User: The target is the DNA-directed RNA polymerase subunit Rpo4 from the TACK group, possibly just one domain of it.

Target sequence (residues unprefixed): MSFKVLSKKPITIHEAKEMLAKAVEGMDLESDQLLLRTLDYLSKFSKIDGQTARRIVERLVAEVELTEEEAVEVVNILPGTVEELRTITNGWRKMMKTETLEKILHILAEETGKKS

Starting antibody Fv (heavy H: and light L:, each numbered sequentially): VH: EVQLQQSGPELVQPGASVKISCKTSGYTSTVNDMHWVKQSHGKSLEWIGGILYGNGDTSYKQSFKDKATLTVDKSSSTAYMELNSLTSEDSAVYYCATGNLAYWGQGTLVTVSA VL: DILLTQSPAILSVSPGERVSFSCRASQSVYLFLHWFQQRINGSPRLLIEYARFSFSGIPSRFSGSGSGTDFTLTINSVESEDIADYYCQQSWLLPLTFGSGTKLEIK

Backbone model:
Amino acid sequence: MSFKVLSKKPITIHEAKEMLAKAVEGMDLESDQLLLRTLDYLSKFSKIDGQTARRIVERLVAEVELTEEEAVEVVNILPGTVEELRTITNGWRKMMKTETLEKILHILAEETGKKS
Amino acid sequence: EVQLQQSGPELVQPGASVKISCKTSGYTSTVNDMHWVKQSHGKSLEWIGGILYGNGDTSYKQSFKDKATLTVDKSSSTAYMELNSLTSEDSAVYYCATGNLAYWGQGTLVTVSA
Amino acid sequence: DILLTQSPAILSVSPGERVSFSCRASQSVYLFLHWFQQRINGSPRLLIEYARFSFSGIPSRFSGSGSGTDFTLTINSVESEDIADYYCQQSWLLPLTFGSGTKLEIK
């Protein structure tokens, strides 16, 4: 391929699962069982739906100034501790202050059904 | 054929802890998680949490987050659930289940005496 | 949390009759709804996975239908061994949740 994508929007695994589940729901094929088992495998321990995942991505971009790709990576994993989050951010070629990581975790906690 | 064998019944005092084991035999490549489910006498089933064998990641229902701790020992194909600070409300049968809840252990009765 | 509402709480039928169990989800779970049988003193037994697919070894008299929010388990000719509690369970989102169950009694 001799050209770059000028714009693309990364989607979270939560959004992809929802899109596929909607597509399969409209089908009457007996092969649906294998696809459904595969979707379950890929989304083990999914706590949030696609709309919530997209909302978190938008907050991380706006409030923490992550790139959309960085935010999607965080949301796909939903880390619960600073240590887990540092494992994710290790490859970003950015120095990430603990304060910033704690802000990310706070946003995740607010959106994942902790509606406190 | 996947079989799950749980540790035997427990009679314990309030405030104690208990650790229930769940050993898997006949494992297939599609079985990569373990879930724990509570059933109080005469009541419905309540999911406590689950753990992935591959990386040890856990998820808990909020009401059990401070009550239960899930671990796995991959070398023995054994999963564990520890329940702490037991009260009479914790008296129930506890099940382990895997394979998207297709395969269940026989249950472990926990009774918290007065 | 996704609430699963089962109705009725008790079904009482004669052997050979057709019976249907209802489960309604508080939001769409697409096809990620499963049915379990639990006999007295027994562990839950998976009957139907993904709303409509019989699990391995399940008698053909059991079938499932529905999608989204409304689901039905059907036994087309009830046998005495079918005396049990029946639960629906969703796997769309954590926490996994179960319905309150329907008890099947045989006259």

Model: Every structure and change in binding described here is predicted, not measured.

User: Does H:S59W improve binding, or is it a liability?

Model: Neither; it's predicted to be neutral. H:Ser59 rests against Phe45, whereas the bulky tryptophan lies against Lys47, and L:Leu94 also loses touch with Phe45. The extra bulk seems only to trade contacts, so serine stays.

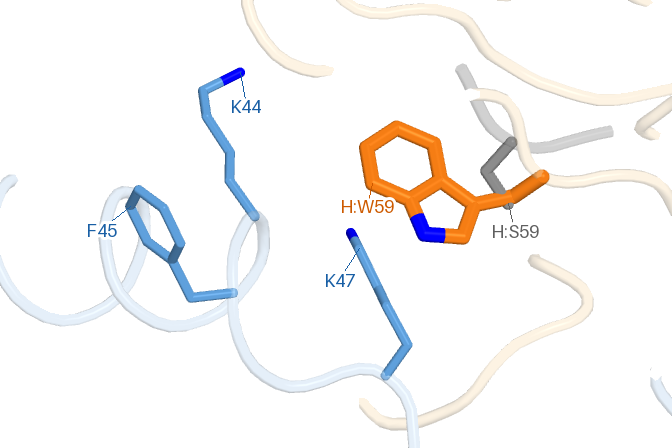
H:S59W near Lys44, Phe45 and Lys47, with the old side chain gray, the new one orange and target residues blue. Dashes in these pictures mark polar contacts in a single prediction; the text counts only contacts that most of the models share.

User: Would L:Y50N be preferred over the running best?

Model: No; neither is predicted to bind better. L:Tyr50, in CDR-L2, lies along Leu36, Arg37 and Asp40 and hydrogen-bonds to Asp40. Asparagine reaches only Leu36, but L:His34 picks up a bond to Asp40, which may compensate. Tyrosine stays.

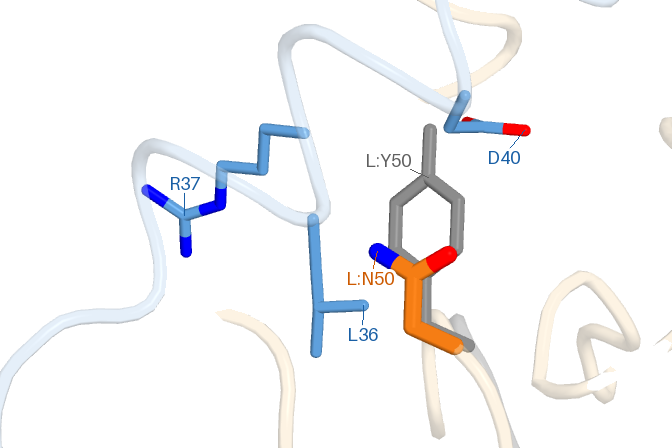
L:Y50N beside Leu36, Arg37 and Asp40.

User: Describe how L:Y30N binds compared with the running best.

Model: It's predicted to bind more weakly. L:Tyr30, in CDR-L1, hydrogen-bonds to Glu18 and covers Ala21 and Lys22. Asparagine may be too short to do both, though the variant has no reliable pose to check.

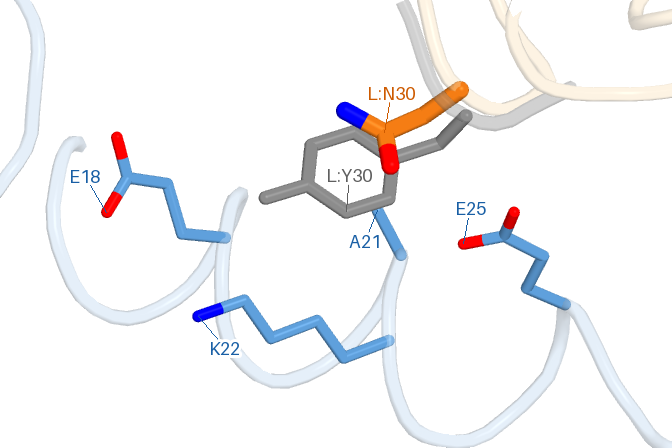
L:Y30N with Glu18, Ala21, Lys22 and Glu25.

User: Does H:N32K+H:S59R+L:L94T make it bind better?

Model: No, predicted binding stays about the same. H:Lys32 adds a backbone hydrogen bond at Tyr41, and H:Arg59 trades Phe45 for a bond to the Ser46 backbone. But L:Thr94 merely grazes Lys44, giving up leucine's hold on Phe45, Ser46 and Lys47, and H:Asp33 loses its salt bridge to Lys44. Gains and losses appear to cancel, and none of the swaps is kept.

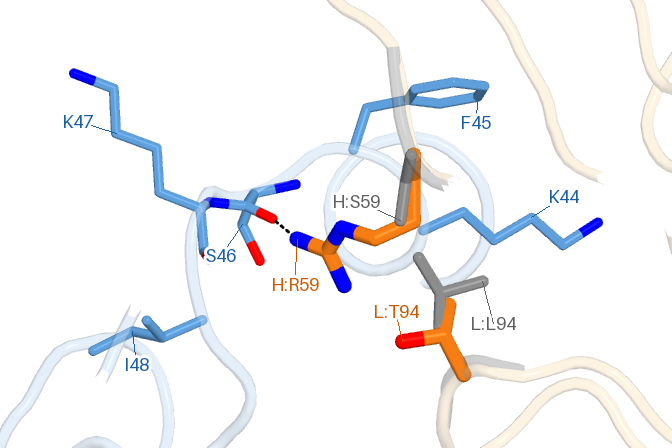
L:L94T and H:S59R near Lys44 through Ile48, with the old binder laid onto the new pose.

User: Is binding worse or better with L:Y30I?

Model: Worse, by prediction. Isoleucine is hydrophobic but cannot replace tyrosine's hydrogen bond to Glu18. That may be the cost, although the model cannot place this variant confidently.

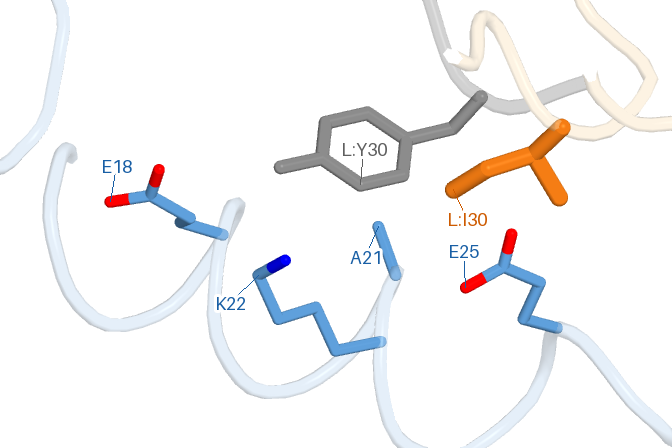
L:Y30I with Glu18, Ala21, Lys22 and Glu25.

User: Does L:Y30R show enhanced affinity over the running best?

Model: No, predicted affinity is diminished. Arginine could in principle pair with Glu18, but no dependable pose emerges. In this background, tyrosine's combination of ring and hydroxyl seems hard to replace.

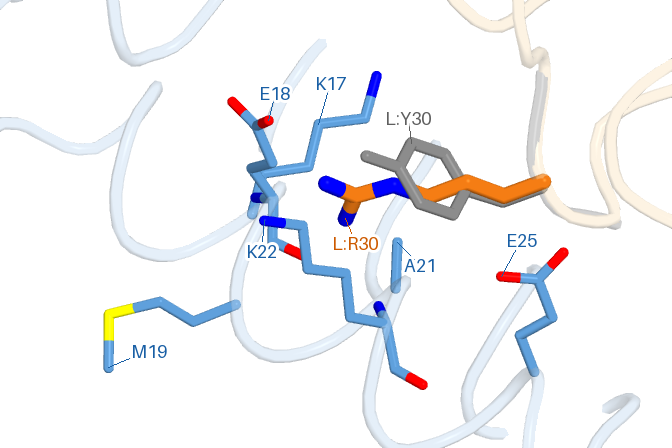
L:Y30R laid onto the earlier design's pose, near Lys17, Glu18, Ala21, Lys22 and Glu25.

User: Is L:Y50M an improvement or a liability?

Model: Neither; it's modelled as neutral. Methionine keeps contact with Leu36 and Asp40 but loses Arg37 and the hydrogen bond. This time L:Ser91 bonds to Asp40, suggesting again that neighbors can cover for tyrosine. The starting design remains the running best.

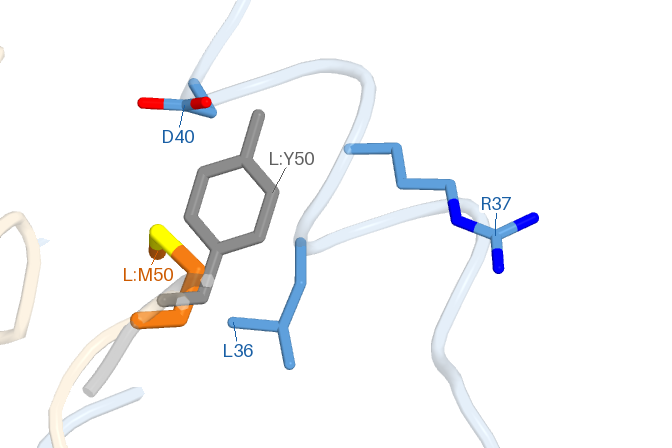
L:Y50M beside Leu36, Arg37 and Asp40.

User: Would L:L94V be preferred for engaging the target?

Model: Yes, it's predicted to bind better and becomes the running best. Like leucine, this CDR-L3 valine sits against Phe45 and Lys47 and pairs backbone to backbone with Ser46. L:Leu93 gains contact with Ser46, while L:Tyr50 packs less against Asp40. The smaller hydrophobe may seat the loop more snugly, but the contacts change little.

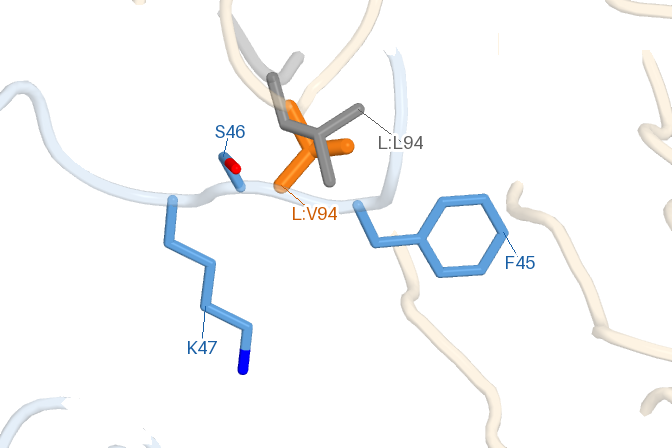
L:L94V against Phe45, Ser46 and Lys47.

User: How does L:R52Y+L:L93N+L:V94Q compare with the running best?

Model: It's predicted to bind far more weakly, with no trustworthy pose. L:Arg52 had bonded to the Met27 backbone, while L:Leu93 and L:Val94 lay along the loop from Phe45 to Ile48. Making those hydrophobes polar could hurt, as could losing arginine; this step cannot separate the effects.

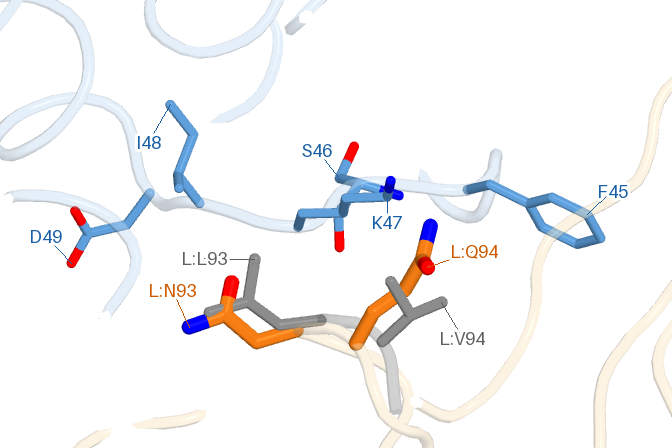
L:V94Q and L:L93N laid onto the earlier design's pose, near Phe45 through Asp49.

User: Does L:L96W make it bind better?

Model: Yes, predicted binding goes up, and the swap is carried forward. Neither residue at this CDR-L3 position touches the target steadily. Elsewhere, L:Tyr50 regains its packing on Asp40 and L:Phe53 meets Asp32, while L:Trp92 loses a backbone bond to Lys17. Any benefit is probably indirect, perhaps through support for the binding loops.

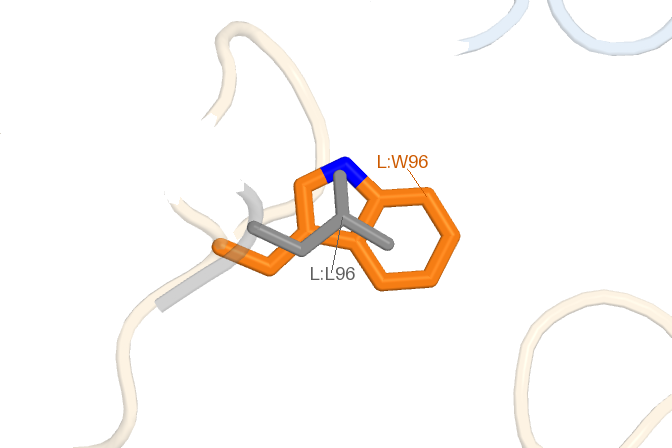
L:L96W, with no target residue close enough to be drawn.

User: Is binding worse or better with L:L93A?

Model: Far worse, in the prediction. L:Leu93 nestles against Ser46, Ile48 and Asp49, and with alanine no convincing pose is found. A methyl group is probably too small to supply that packing.

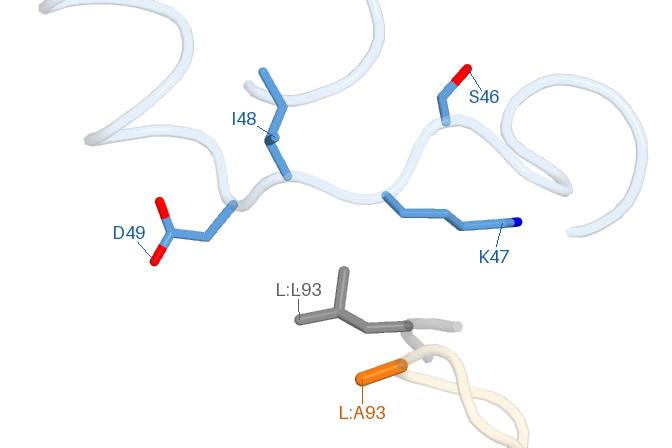
L:L93A near Ser46, Lys47, Ile48 and Asp49.

User: Does H:T30D+H:N32D+L:Y30R show enhanced affinity?

Model: Yes, predicted affinity is enhanced, making this the running best. L:Arg30 replaces tyrosine's hydrogen bond and broad packing with a salt bridge to Glu18. Neither CDR-H1 aspartate contacts the target steadily, and H:Asn32's contact with Tyr41 is gone. H:Asn100, in CDR-H3, gains hydrogen bonds to Ser43 and the Asp40 backbone. L:Y30R alone fared worse in the starting design, so its effect may depend on the accompanying or earlier swaps; no single swap can take the credit.

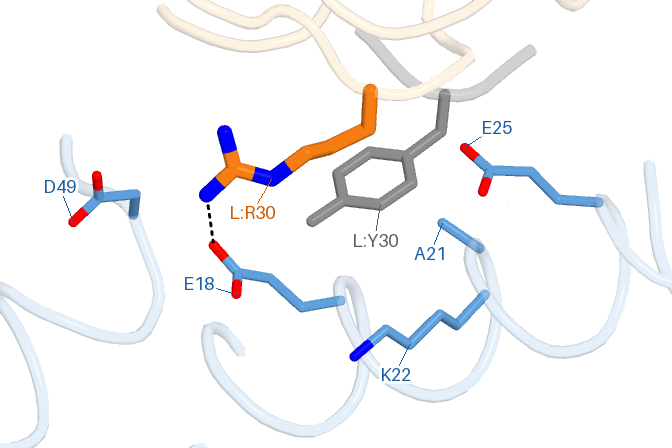
L:Y30R with Glu18, Ala21, Lys22, Glu25 and Asp49.

User: Does H:L52E+L:R30E+L:Y50E help, or is it a liability?

Model: It's a large predicted liability, leaving no reliable pose. H:Leu52 had rested on Phe45, L:Arg30 paired with Glu18, and L:Tyr50 touched Leu36 and Leu39 while bonding to Asp40. Glutamates would put negative charge beside two acids and an aromatic ring. Repulsion and lost packing are plausible, though each swap's share is unknown.

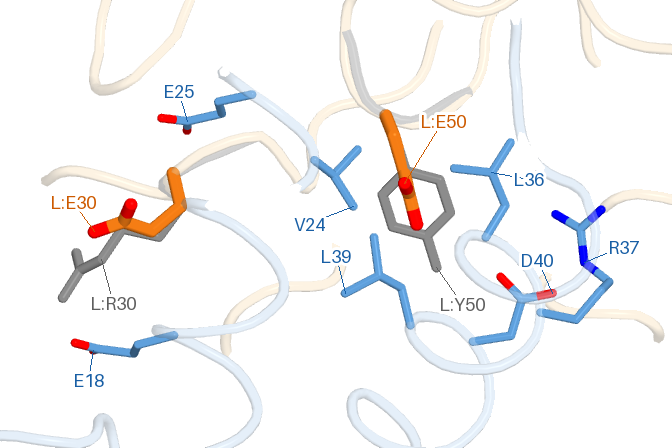
L:Y50E and L:R30E laid onto the earlier design's pose, near Glu18, Glu25, Leu36, Leu39 and Asp40.

User: Would L:F53T be preferred over the running best?

Model: No, the running best is predicted to bind far better. L:Phe53, in CDR-L2, now sits against Val24, Ser31 and Leu36. A small, polar threonine probably cannot cover this largely hydrophobic patch, and the variant's placement is uncertain.

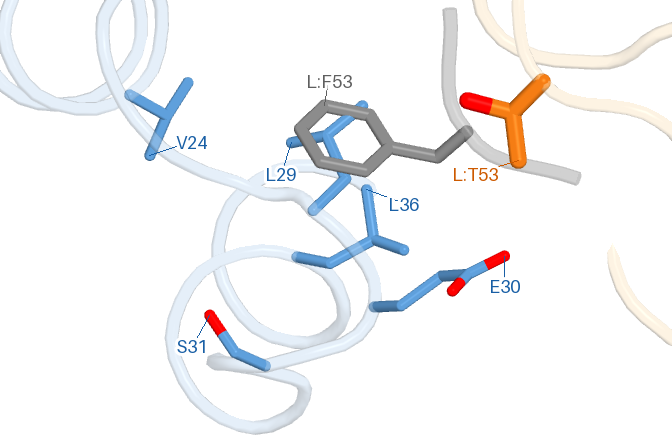
L:F53T near Val24, Leu29, Glu30, Ser31 and Leu36.

User: Describe how L:S54R binds compared with the running best.

Model: It's expected to bind about the same. L:Ser54 has no lasting target contact, and arginine only brushes Glu30. The opposite charges seem too loosely associated to matter, so serine stays.

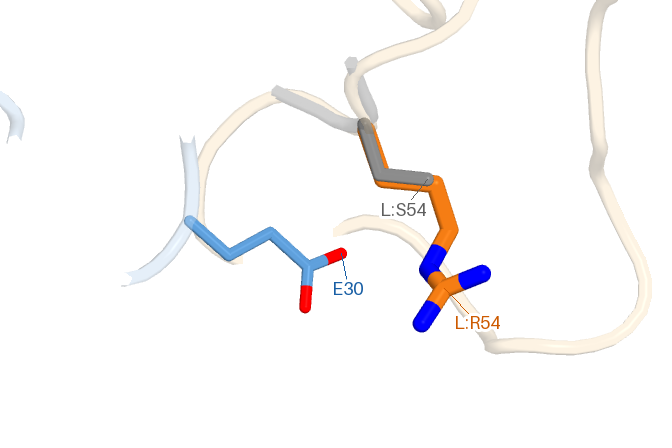
L:S54R near Glu30.

User: Does L:R52Y alone make it bind better?

Model: No, it's predicted to bind far worse. L:Arg52 hydrogen-bonds to the backbone of Val24, Met27 and Asp28, where a target helix gives way to a loop. Tyrosine hardly reaches Glu25, and L:Ser67 loses its bond to that residue. Arginine's long reach and multiple donors likely suit the backbone carbonyls there in a way tyrosine cannot.

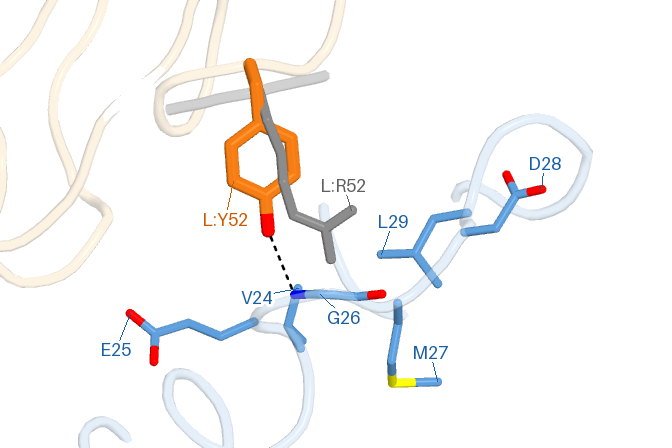
L:R52Y beside Val24 through Leu29.

User: Is binding worse or better with H:H35R+H:S59G+L:R52N?

Model: Far worse, as modelled. H:His35 skimmed Phe45, and its replacement only skims Lys44. H:Gly59 loses Phe45, L:Asn52 makes none of arginine's backbone bonds, and the salt bridge from H:Asp33 to Lys44 disappears. The result fits a need for L:Arg52, but the heavy-chain swaps may contribute too.

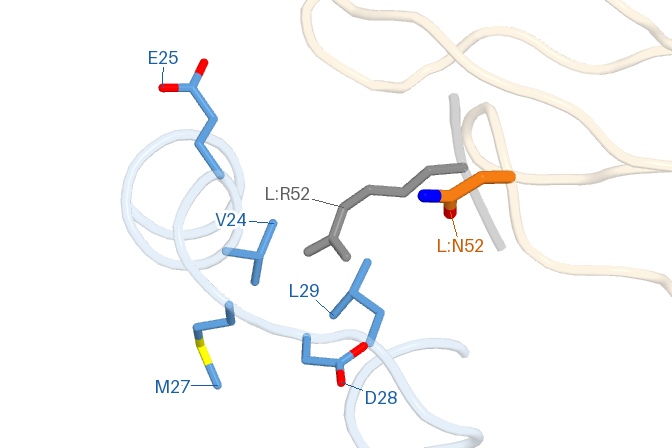
L:R52N near Val24, Glu25, Met27, Asp28 and Leu29.

User: Which design comes out best overall?

Model: The one carrying H:T30D+H:N32D+L:Y30R+L:L94V+L:L96W. It's predicted to bind far better than the start, with moderate confidence in its interface.

Its sequence: VH: EVQLQQSGPELVQPGASVKISCKTSGYTSDVDDMHWVKQSHGKSLEWIGGILYGNGDTSYKQSFKDKATLTVDKSSSTAYMELNSLTSEDSAVYYCATGNLAYWGQGTLVTVSA VL: DILLTQSPAILSVSPGERVSFSCRASQSVRLFLHWFQQRINGSPRLLIEYARFSFSGIPSRFSGSGSGTDFTLTINSVESEDIADYYCQQSWLVPWTFGSGTKLEIK

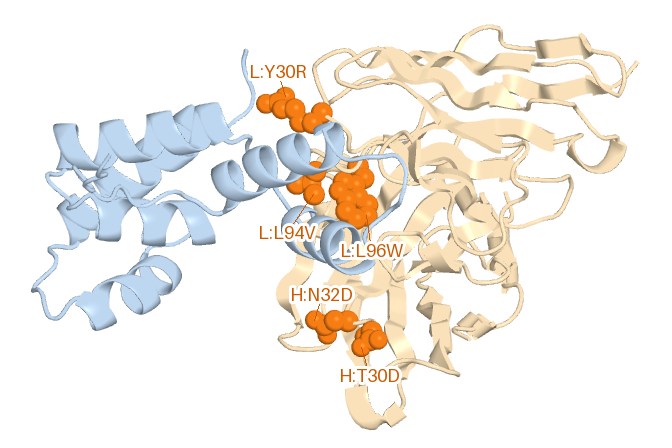
The whole final complex, with the target pale blue, the binder pale orange and side chains that differ from the start as orange spheres.

User: What does this target want from a binder?

Model: The predictions favor a light chain that combines hydrophobic packing with well-placed hydrogen-bond donors. The clearest needs are L:Arg52 for the backbone around Met27, a large hydrophobe like L:Phe53 for Val24 and Leu36, and another like L:Leu93 for Ile48. Compact L:Val94 suits Phe45 and Lys47, with L:Trp96 apparently helping indirectly.

Glu18 seems to favor a long donor at L:30: tyrosine in the starting background, or arginine alongside the other retained swaps. On the heavy chain, H:Asp33 pairs with Lys44, H:Leu52 covers Phe45, and H:Asn100 bonds to Asp40, Ser43 and Lys44, though none is tested alone.

H:59 and L:54 tolerate the single swaps tried without gain, as does L:50 in the starting design. The predictions argue against replacing L:Arg52, shrinking L:Phe53 or L:Leu93 and, less conclusively, placing acids opposite Glu18 and Asp40 or making the CDR-L3 hydrophobes polar.